# Tuning a nanobody against archaeal translation initiation factor 2 subunit beta

Our starting design is a 115-residue nanobody aimed at the beta subunit of archaeal translation initiation factor 2. All structures and binding outcomes here are predictions from modeled interfaces, not measurements.

Target: MANYEDLLNSAYEKVKQIDTSGERFEIPKIQGHFEGRKTILTNFFQVASHIRRDPEHFQKFILKELAASGQREGERLVLNIKVPSAKINPKIEQYVKEFVLCKECGKPDTELVKDERLTFINCLACGAKHSVRSKI

Starting nanobody: EVQLVESGGGLVQAGESLRLSCAASGSLSGINNMGWYRQPPGKQREGVAAIYTDGRTIYAESVKGRFAISKANAKNTVYLQMNSLRPEDTAVYYCKVIRWLQLYWGQGTQVTVSS

Predicted starting complex, target first:
Amino acid sequence: MANYEDLLNSAYEKVKQIDTSGERFEIPKIQGHFEGRKTILTNFFQVASHIRRDPEHFQKFILKELAASGQREGERLVLNIKVPSAKINPKIEQYVKEFVLCKECGKPDTELVKDERLTFINCLACGAKHSVRSKI
Amino acid sequence: EVQLVESGGGLVQAGESLRLSCAASGSLSGINNMGWYRQPPGKQREGVAAIYTDGRTIYAESVKGRFAISKANAKNTVYLQMNSLRPEDTAVYYCKVIRWLQLYWGQGTQVTVSS
């Protein structure tokens, strides 16, 4: 009977240790290949998750920056043009600089939130709140 | 709509622990992250911790190493384990969810840490 409470406490201590090991933030490189006249991005939505952003917001930005149309197919983003990864990665870095990094402290520990007509970056690390453009 | 119900607040002494929980219900598709803010007496609401759908976490610097956020496998409930509590942790703690870039708040639960 006491085993359950002890097990629960041990699990909480493990979770605490994992959470305090530090969060690493690196912008993953986009991975993809061509199929016919299309580009298949195999890790696009994994990149969105890694940078902690809504996949539809991220996708809309990237498609606009590439002047491309595309659609999600399962775990892949399919672009209706041929674009090498070397041209896509700078756009991802631009998105991170504009919508992910805190304008005060530079840390990526942020949230993107819409409130009526405004969009904000809220930084948990330093507490700063900054507006960003709402229209993409 | 998303509804958030917090529990687990209370009065404790410095150095003790509390565990907050927050159950989310309603329309849950599109949740990007869940987490906690707090409002200390006489201060603005400030971020405490967040957990993303892939399990990665972020913390305010003032609570790193003392607080741990986690979620249940159902992804509808988050917990905040608050260890080594200090009087400056006294605040109303609010659960929050970001869904489709919209911020939803719970009603808040009072945590009071006496010296």

Numbering runs sequentially along each chain, rather than by an antibody scheme. The nanobody's CDR3 lies along a target strand, with K96 forming a salt bridge to E111 and I98, L101 and L103 packing nearby. CDR2 reaches the target's S49, H50, R52 and L124. From the framework, Y37 hydrogen-bonds to target E111, and E61 pairs with target K107.

Each round makes a substitution in the nanobody and compares it with the incumbent, the best design so far.

## Round 1: L101E

L101 in CDR3 packs against target D54, H57, L112 and K114, and its backbone hydrogen-bonds to that of K114. How does a glutamate here stack up on predicted binding?

Result: Far behind the incumbent. The variant has no reliable pose, so its contacts cannot be read. Plausibly, a negative charge is unwelcome between an aspartate and a leucine.

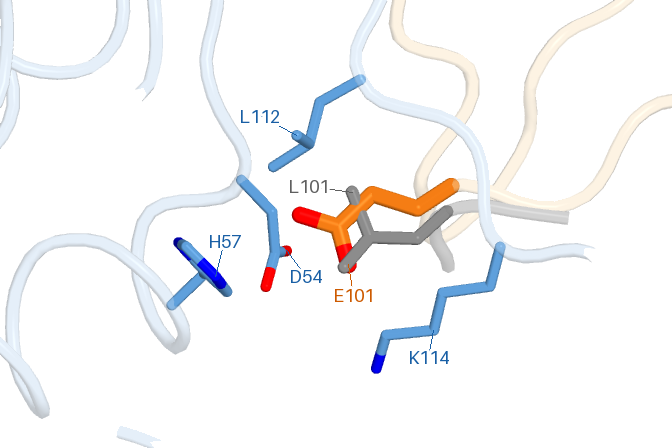
L101E near target D54, H57, L112 and K114, with the old side chain gray, the new one orange and target residues blue. Here and below, any dashes link polar atoms that lie close in one sampled model; only those that persist from model to model count as bonds in the text.

## Round 2: W100H

W100 in CDR3 only grazes target D54. Suppose it were histidine: would the nanobody be predicted to bind more poorly?

Result: No, better, and W100H joins the incumbent. Histidine also just brushes the aspartate, so the contacts don't explain the gain. A smaller, more polar ring may simply suit this edge.

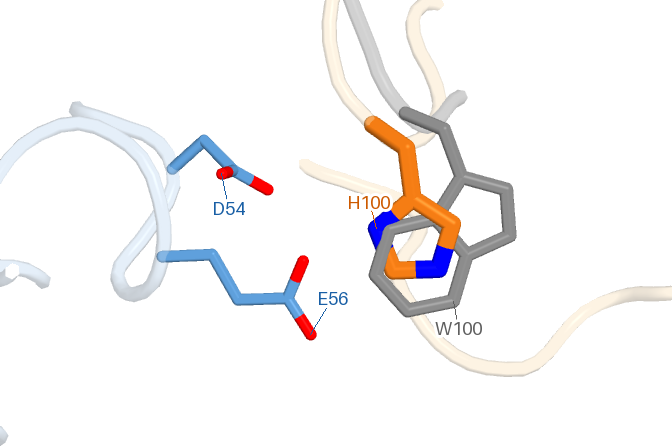
W100H beside target D54 and E56.

## Round 3: L101Y

Tyrosine now replaces the leucine nestled among target D54, H57, L112 and K114. What's the predicted verdict?

Result: Unfavorable, with much weaker binding. Y101 keeps H57, K114 and the backbone bond but loses D54 and L112, while binder Y37 gains a hydrogen bond to target N122. The ring probably cannot fit where leucine does.

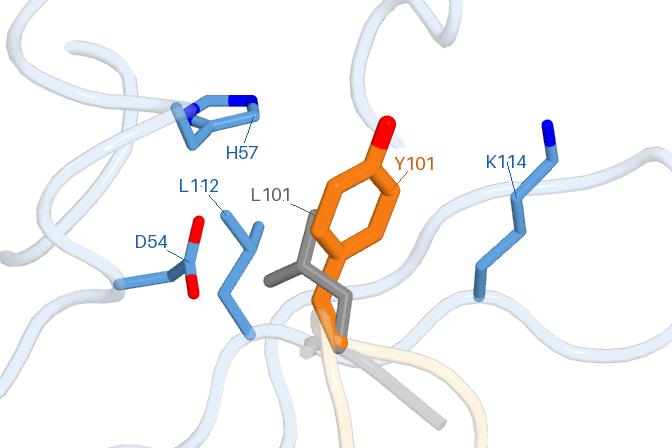
L101Y among target D54, H57, L112 and K114.

## Round 4: L103G

L103 in CDR3 rests on target V113. How does glycine, with no side chain, compare in the model?

Result: Roughly level, so the incumbent stays. G103 hardly reaches V113, but binder N33 gains a hydrogen bond to target E111 and Y37 packs against it. Either the leucine contributes little or these contacts compensate.

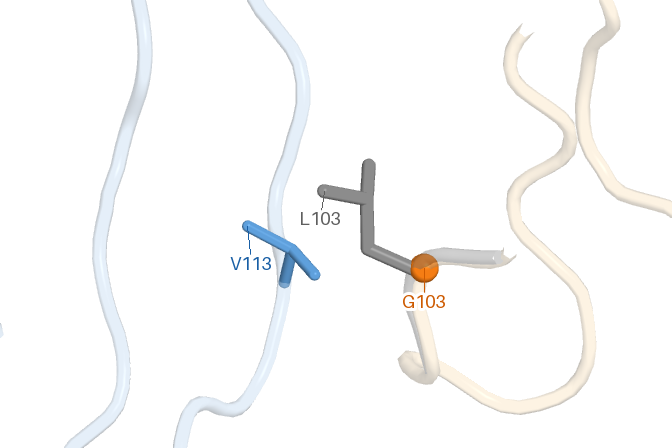
L103G next to target V113.

## Round 5: N32L

N32 in CDR1 skims target R52, R53 and D54. With leucine there, would predicted binding suffer?

Result: No, it improves, and N32L is carried forward with W100H. L32 packs on target R53, and neighboring N33 hydrogen-bonds to target E111. Arginine's charged tip sits on a hydrocarbon stalk, which likely gives leucine a surface to lean on.

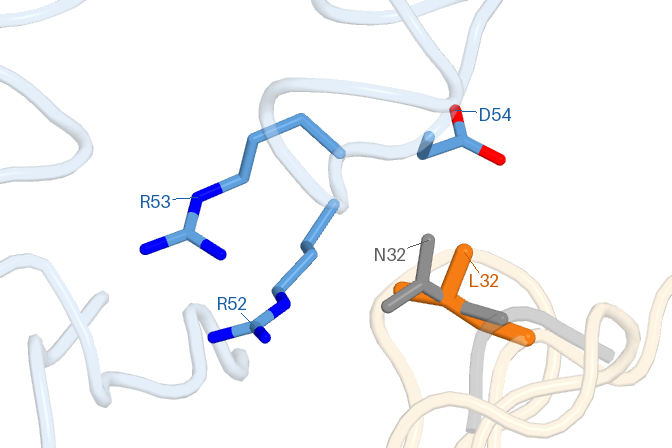
N32L facing target R52, R53 and D54.

## Round 6: L101E

In the updated incumbent, L101 packs on target H57, L112 and K114. What's the computed verdict on glutamate in this background?

Result: Unfavorable, with weaker binding. E101 keeps the backbone bond and packs on target D54, H57 and K114, while the binder's own D54 gains a hydrogen bond to target S49. But L112 is lost and the new charge sits near the target's acidic D54, both plausible costs.

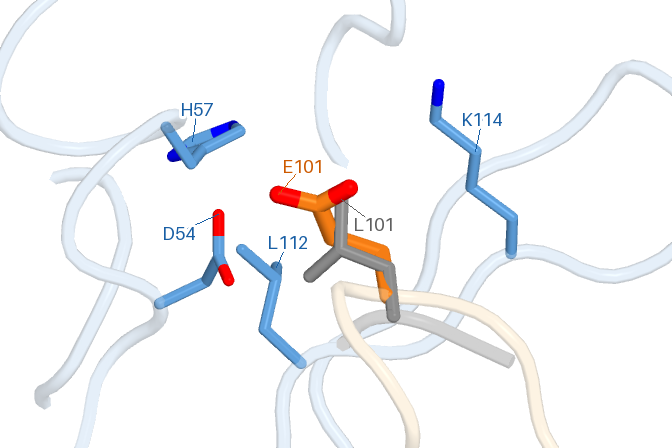
L101E in the updated design, with target D54, H57, L112 and K114.

## Round 7: L101N

Asparagine is close to leucine in size, but polar. How does it compare in the model at the spot bounded by target H57, L112 and K114?

Result: Behind the incumbent. N101 keeps the backbone bond but packs only on target D54, and the incumbent's hydrogen bond from H100 to that aspartate disappears. Every replacement so far loses L112 where a pose can be read, suggesting that leucine's nonpolar fit matters.

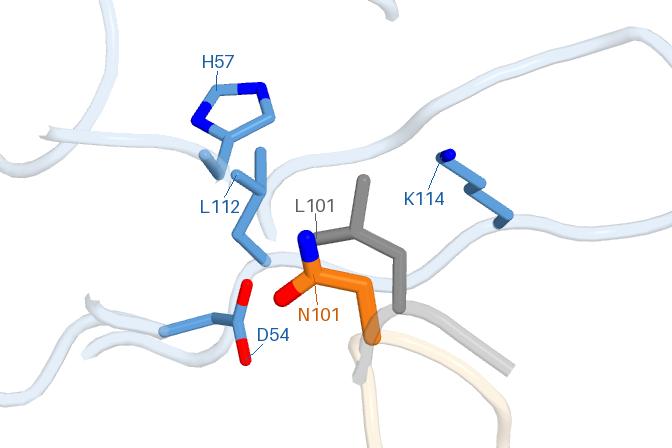
L101N with target D54, H57, L112 and K114.

## Round 8: I98G

I98 in CDR3 packs on target E111 and V113. Suppose it became glycine: would we expect a poorer binder?

Result: Yes, a much poorer one. G98 makes no stable contact. Binder I58 picks up target R52, but L32 leaves R53, and the hydrogen bonds from N33 to E111 and Y52 to T110 vanish. The isoleucine seems to seat the surrounding loops as well as itself.

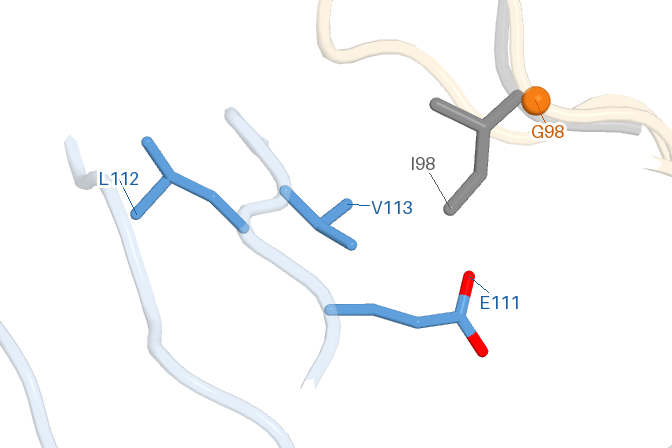
I98G over target E111, L112 and V113.

## Round 9: Y52Q

Y52 in CDR2 lies against target R52 and hydrogen-bonds to the backbone of T110. What's the predicted verdict on glutamine?

Result: Indifferent, and the tyrosine stays. Q52 still packs on R52, now joined by binder I58, but loses the T110 bond. That bond appears dispensable.

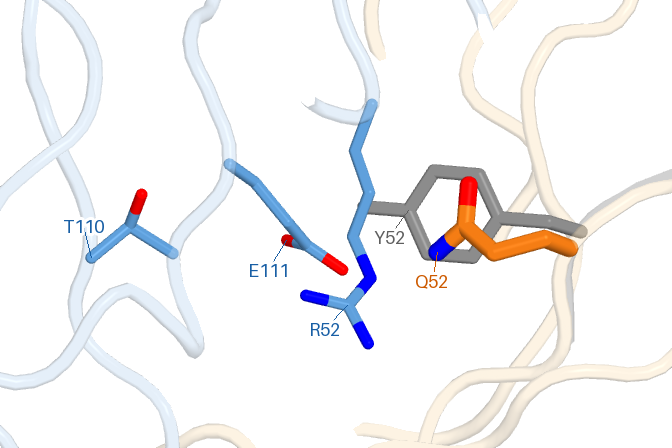
Y52Q near target R52, T110 and E111.

## Round 10: Y59F

Y59 in CDR2 makes only glancing contact with target L124 and A125. How does phenylalanine stack up on predicted binding?

Result: About even, so the incumbent holds. F59 is just as peripheral, and the missing hydroxyl probably had little to do.

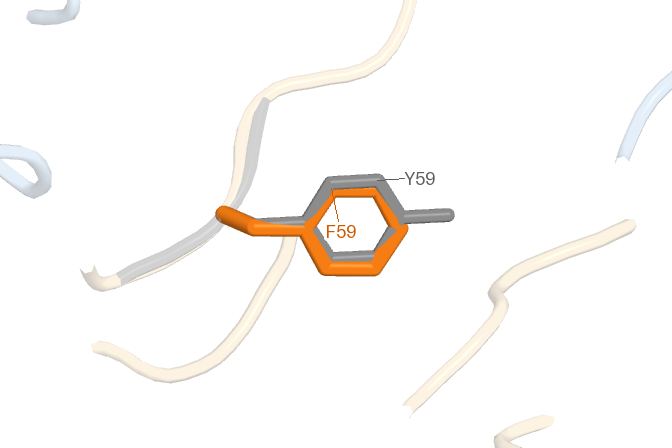
Y59F, with the old binder overlaid on the new pose and no target residue near enough to draw.

## Round 11: R56L

R56 in CDR2 hydrogen-bonds to the backbones of target S49 and H50 and packs on H50, with its positive charge near target R52. Would leucine make a poorer binder in the model?

Result: No, about as good, and the incumbent stands. L56 packs on R52 but gives up the backbone bonds, and binder Y52 loses its bond to target T110. Relief from repulsion may offset those losses.

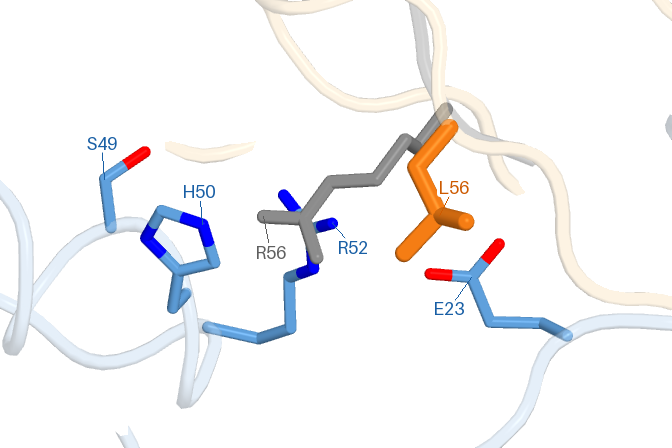
R56L with target E23, S49, H50 and R52.

## Round 12: K96R

K96 in CDR3 forms a salt bridge with target E111. What's the computed verdict on arginine, which carries the same charge?

Result: Unfavorable, with far weaker binding. The bridge survives and binder Y37 gains packing on target L124, but L32, N33 and H100 lose their contacts with target R53, E111 and D54, respectively. Arginine's broader head may nudge the loops out of place.

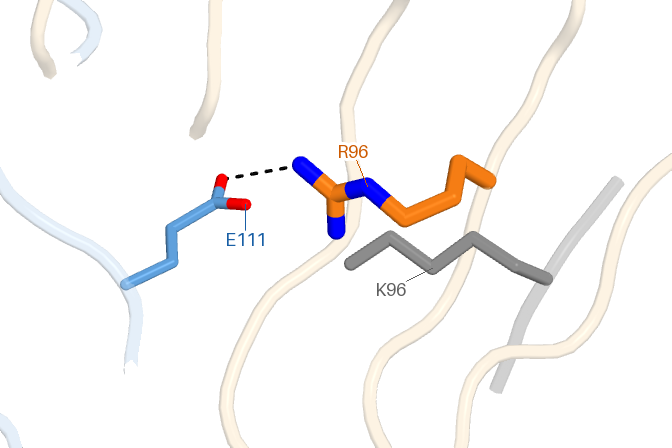
K96R opposite target E111.

## Round 13: R56T

Threonine replaces the arginine that reaches target S49 and H50 beside R52. Where does it rank on predicted binding?

Result: Roughly level, and it is not kept. T56 merely brushes R52. As with leucine, shedding the charge and losing the backbone bonds may cancel out.

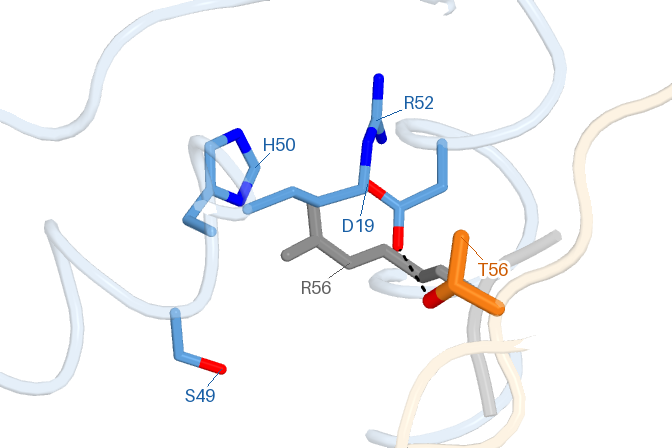
R56T with target D19, S49, H50 and R52.

## Round 14: I58N

I58 in CDR2 packs on target D109 and L124. With asparagine in its place, would we expect poorer binding?

Result: Yes, poorer. N58 keeps both contacts and adds a hydrogen bond to target R52, while binder N33 loses its bond to E111. An amide is probably a worse partner for L124, and a new hydrogen bond need not repay the cost of leaving water.

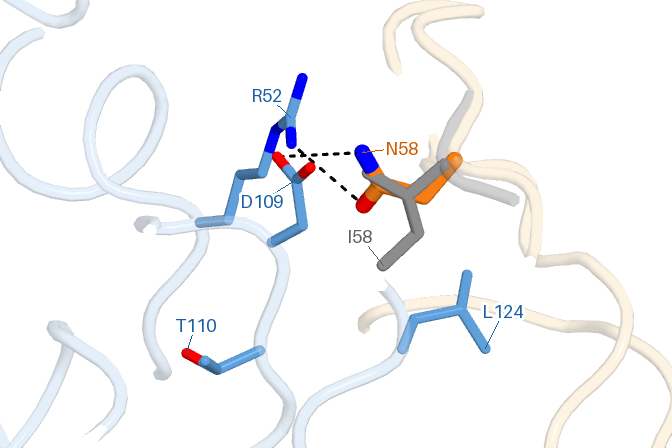
I58N among target R52, D109, T110 and L124.

## Round 15: R56Q

Glutamine takes the place of the arginine that bonds to target S49 and H50 and sits near R52. What's the predicted verdict?

Result: Favorable, with stronger binding, and R56Q is kept. Q56 retains the backbone bonds and both packs on and hydrogen-bonds to R52. Unlike leucine and threonine, it drops the charge while keeping those bonds, which likely explains the gain.

The surroundings shift too. Binder D54 bonds to target S49, I58 packs on R52, and E61 forms a backbone bond with A125, while the Y52 and H100 hydrogen bonds are lost.

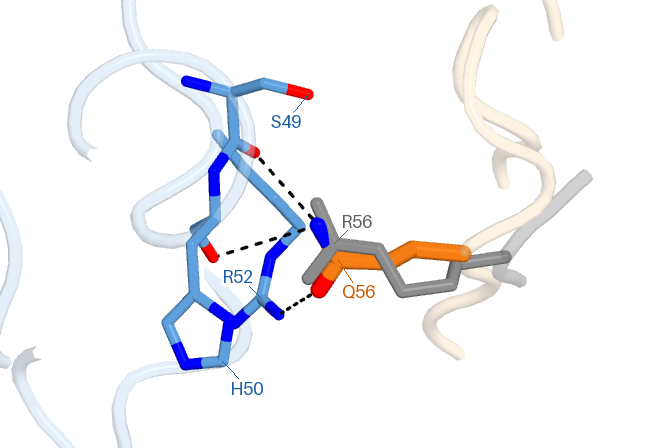
R56Q with target S49, H50 and R52.

## The resulting design

The best design is N32L/R56Q/W100H. It is predicted to bind far better than the starting nanobody, and its interface is modeled with confidence.

Final nanobody: EVQLVESGGGLVQAGESLRLSCAASGSLSGILNMGWYRQPPGKQREGVAAIYTDGQTIYAESVKGRFAISKANAKNTVYLQMNSLRPEDTAVYYCKVIRHLQLYWGQGTQVTVSS

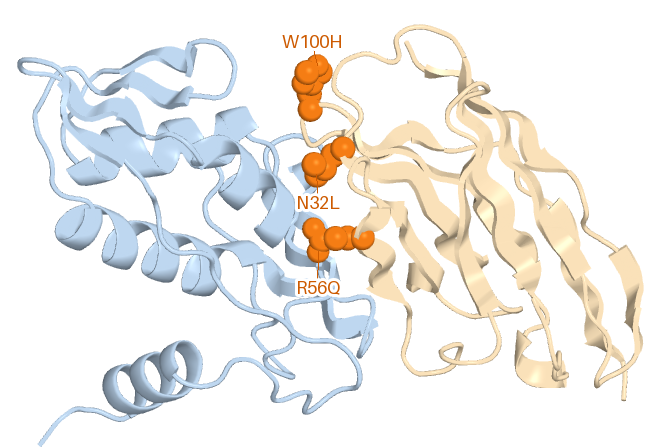
The whole final complex, with the target pale blue, the binder pale orange and the changed side chains as orange spheres.

## What this target wants

The predictions favor a closely fitted CDR3 along the target's E111 to K114 strand: lysine at 96 for E111, isoleucine at 98 against E111 and V113, and leucine at 101 reaching L112. Isoleucine at 58 suits the patch by L124.

Around the target's arginines, they favor leucine at 32 against R53 and a neutral hydrogen-bonding side chain at 56, long enough to reach S49 and H50. Histidine beats tryptophan at 100, for unclear reasons. Positions 52, 59 and 103 each tolerate the substitution tried.

They argue against acidic, polar or bulky aromatic residues at 101, glycine at 98 and asparagine at 58. They also disfavor arginine at 96, where keeping the salt bridge is not enough.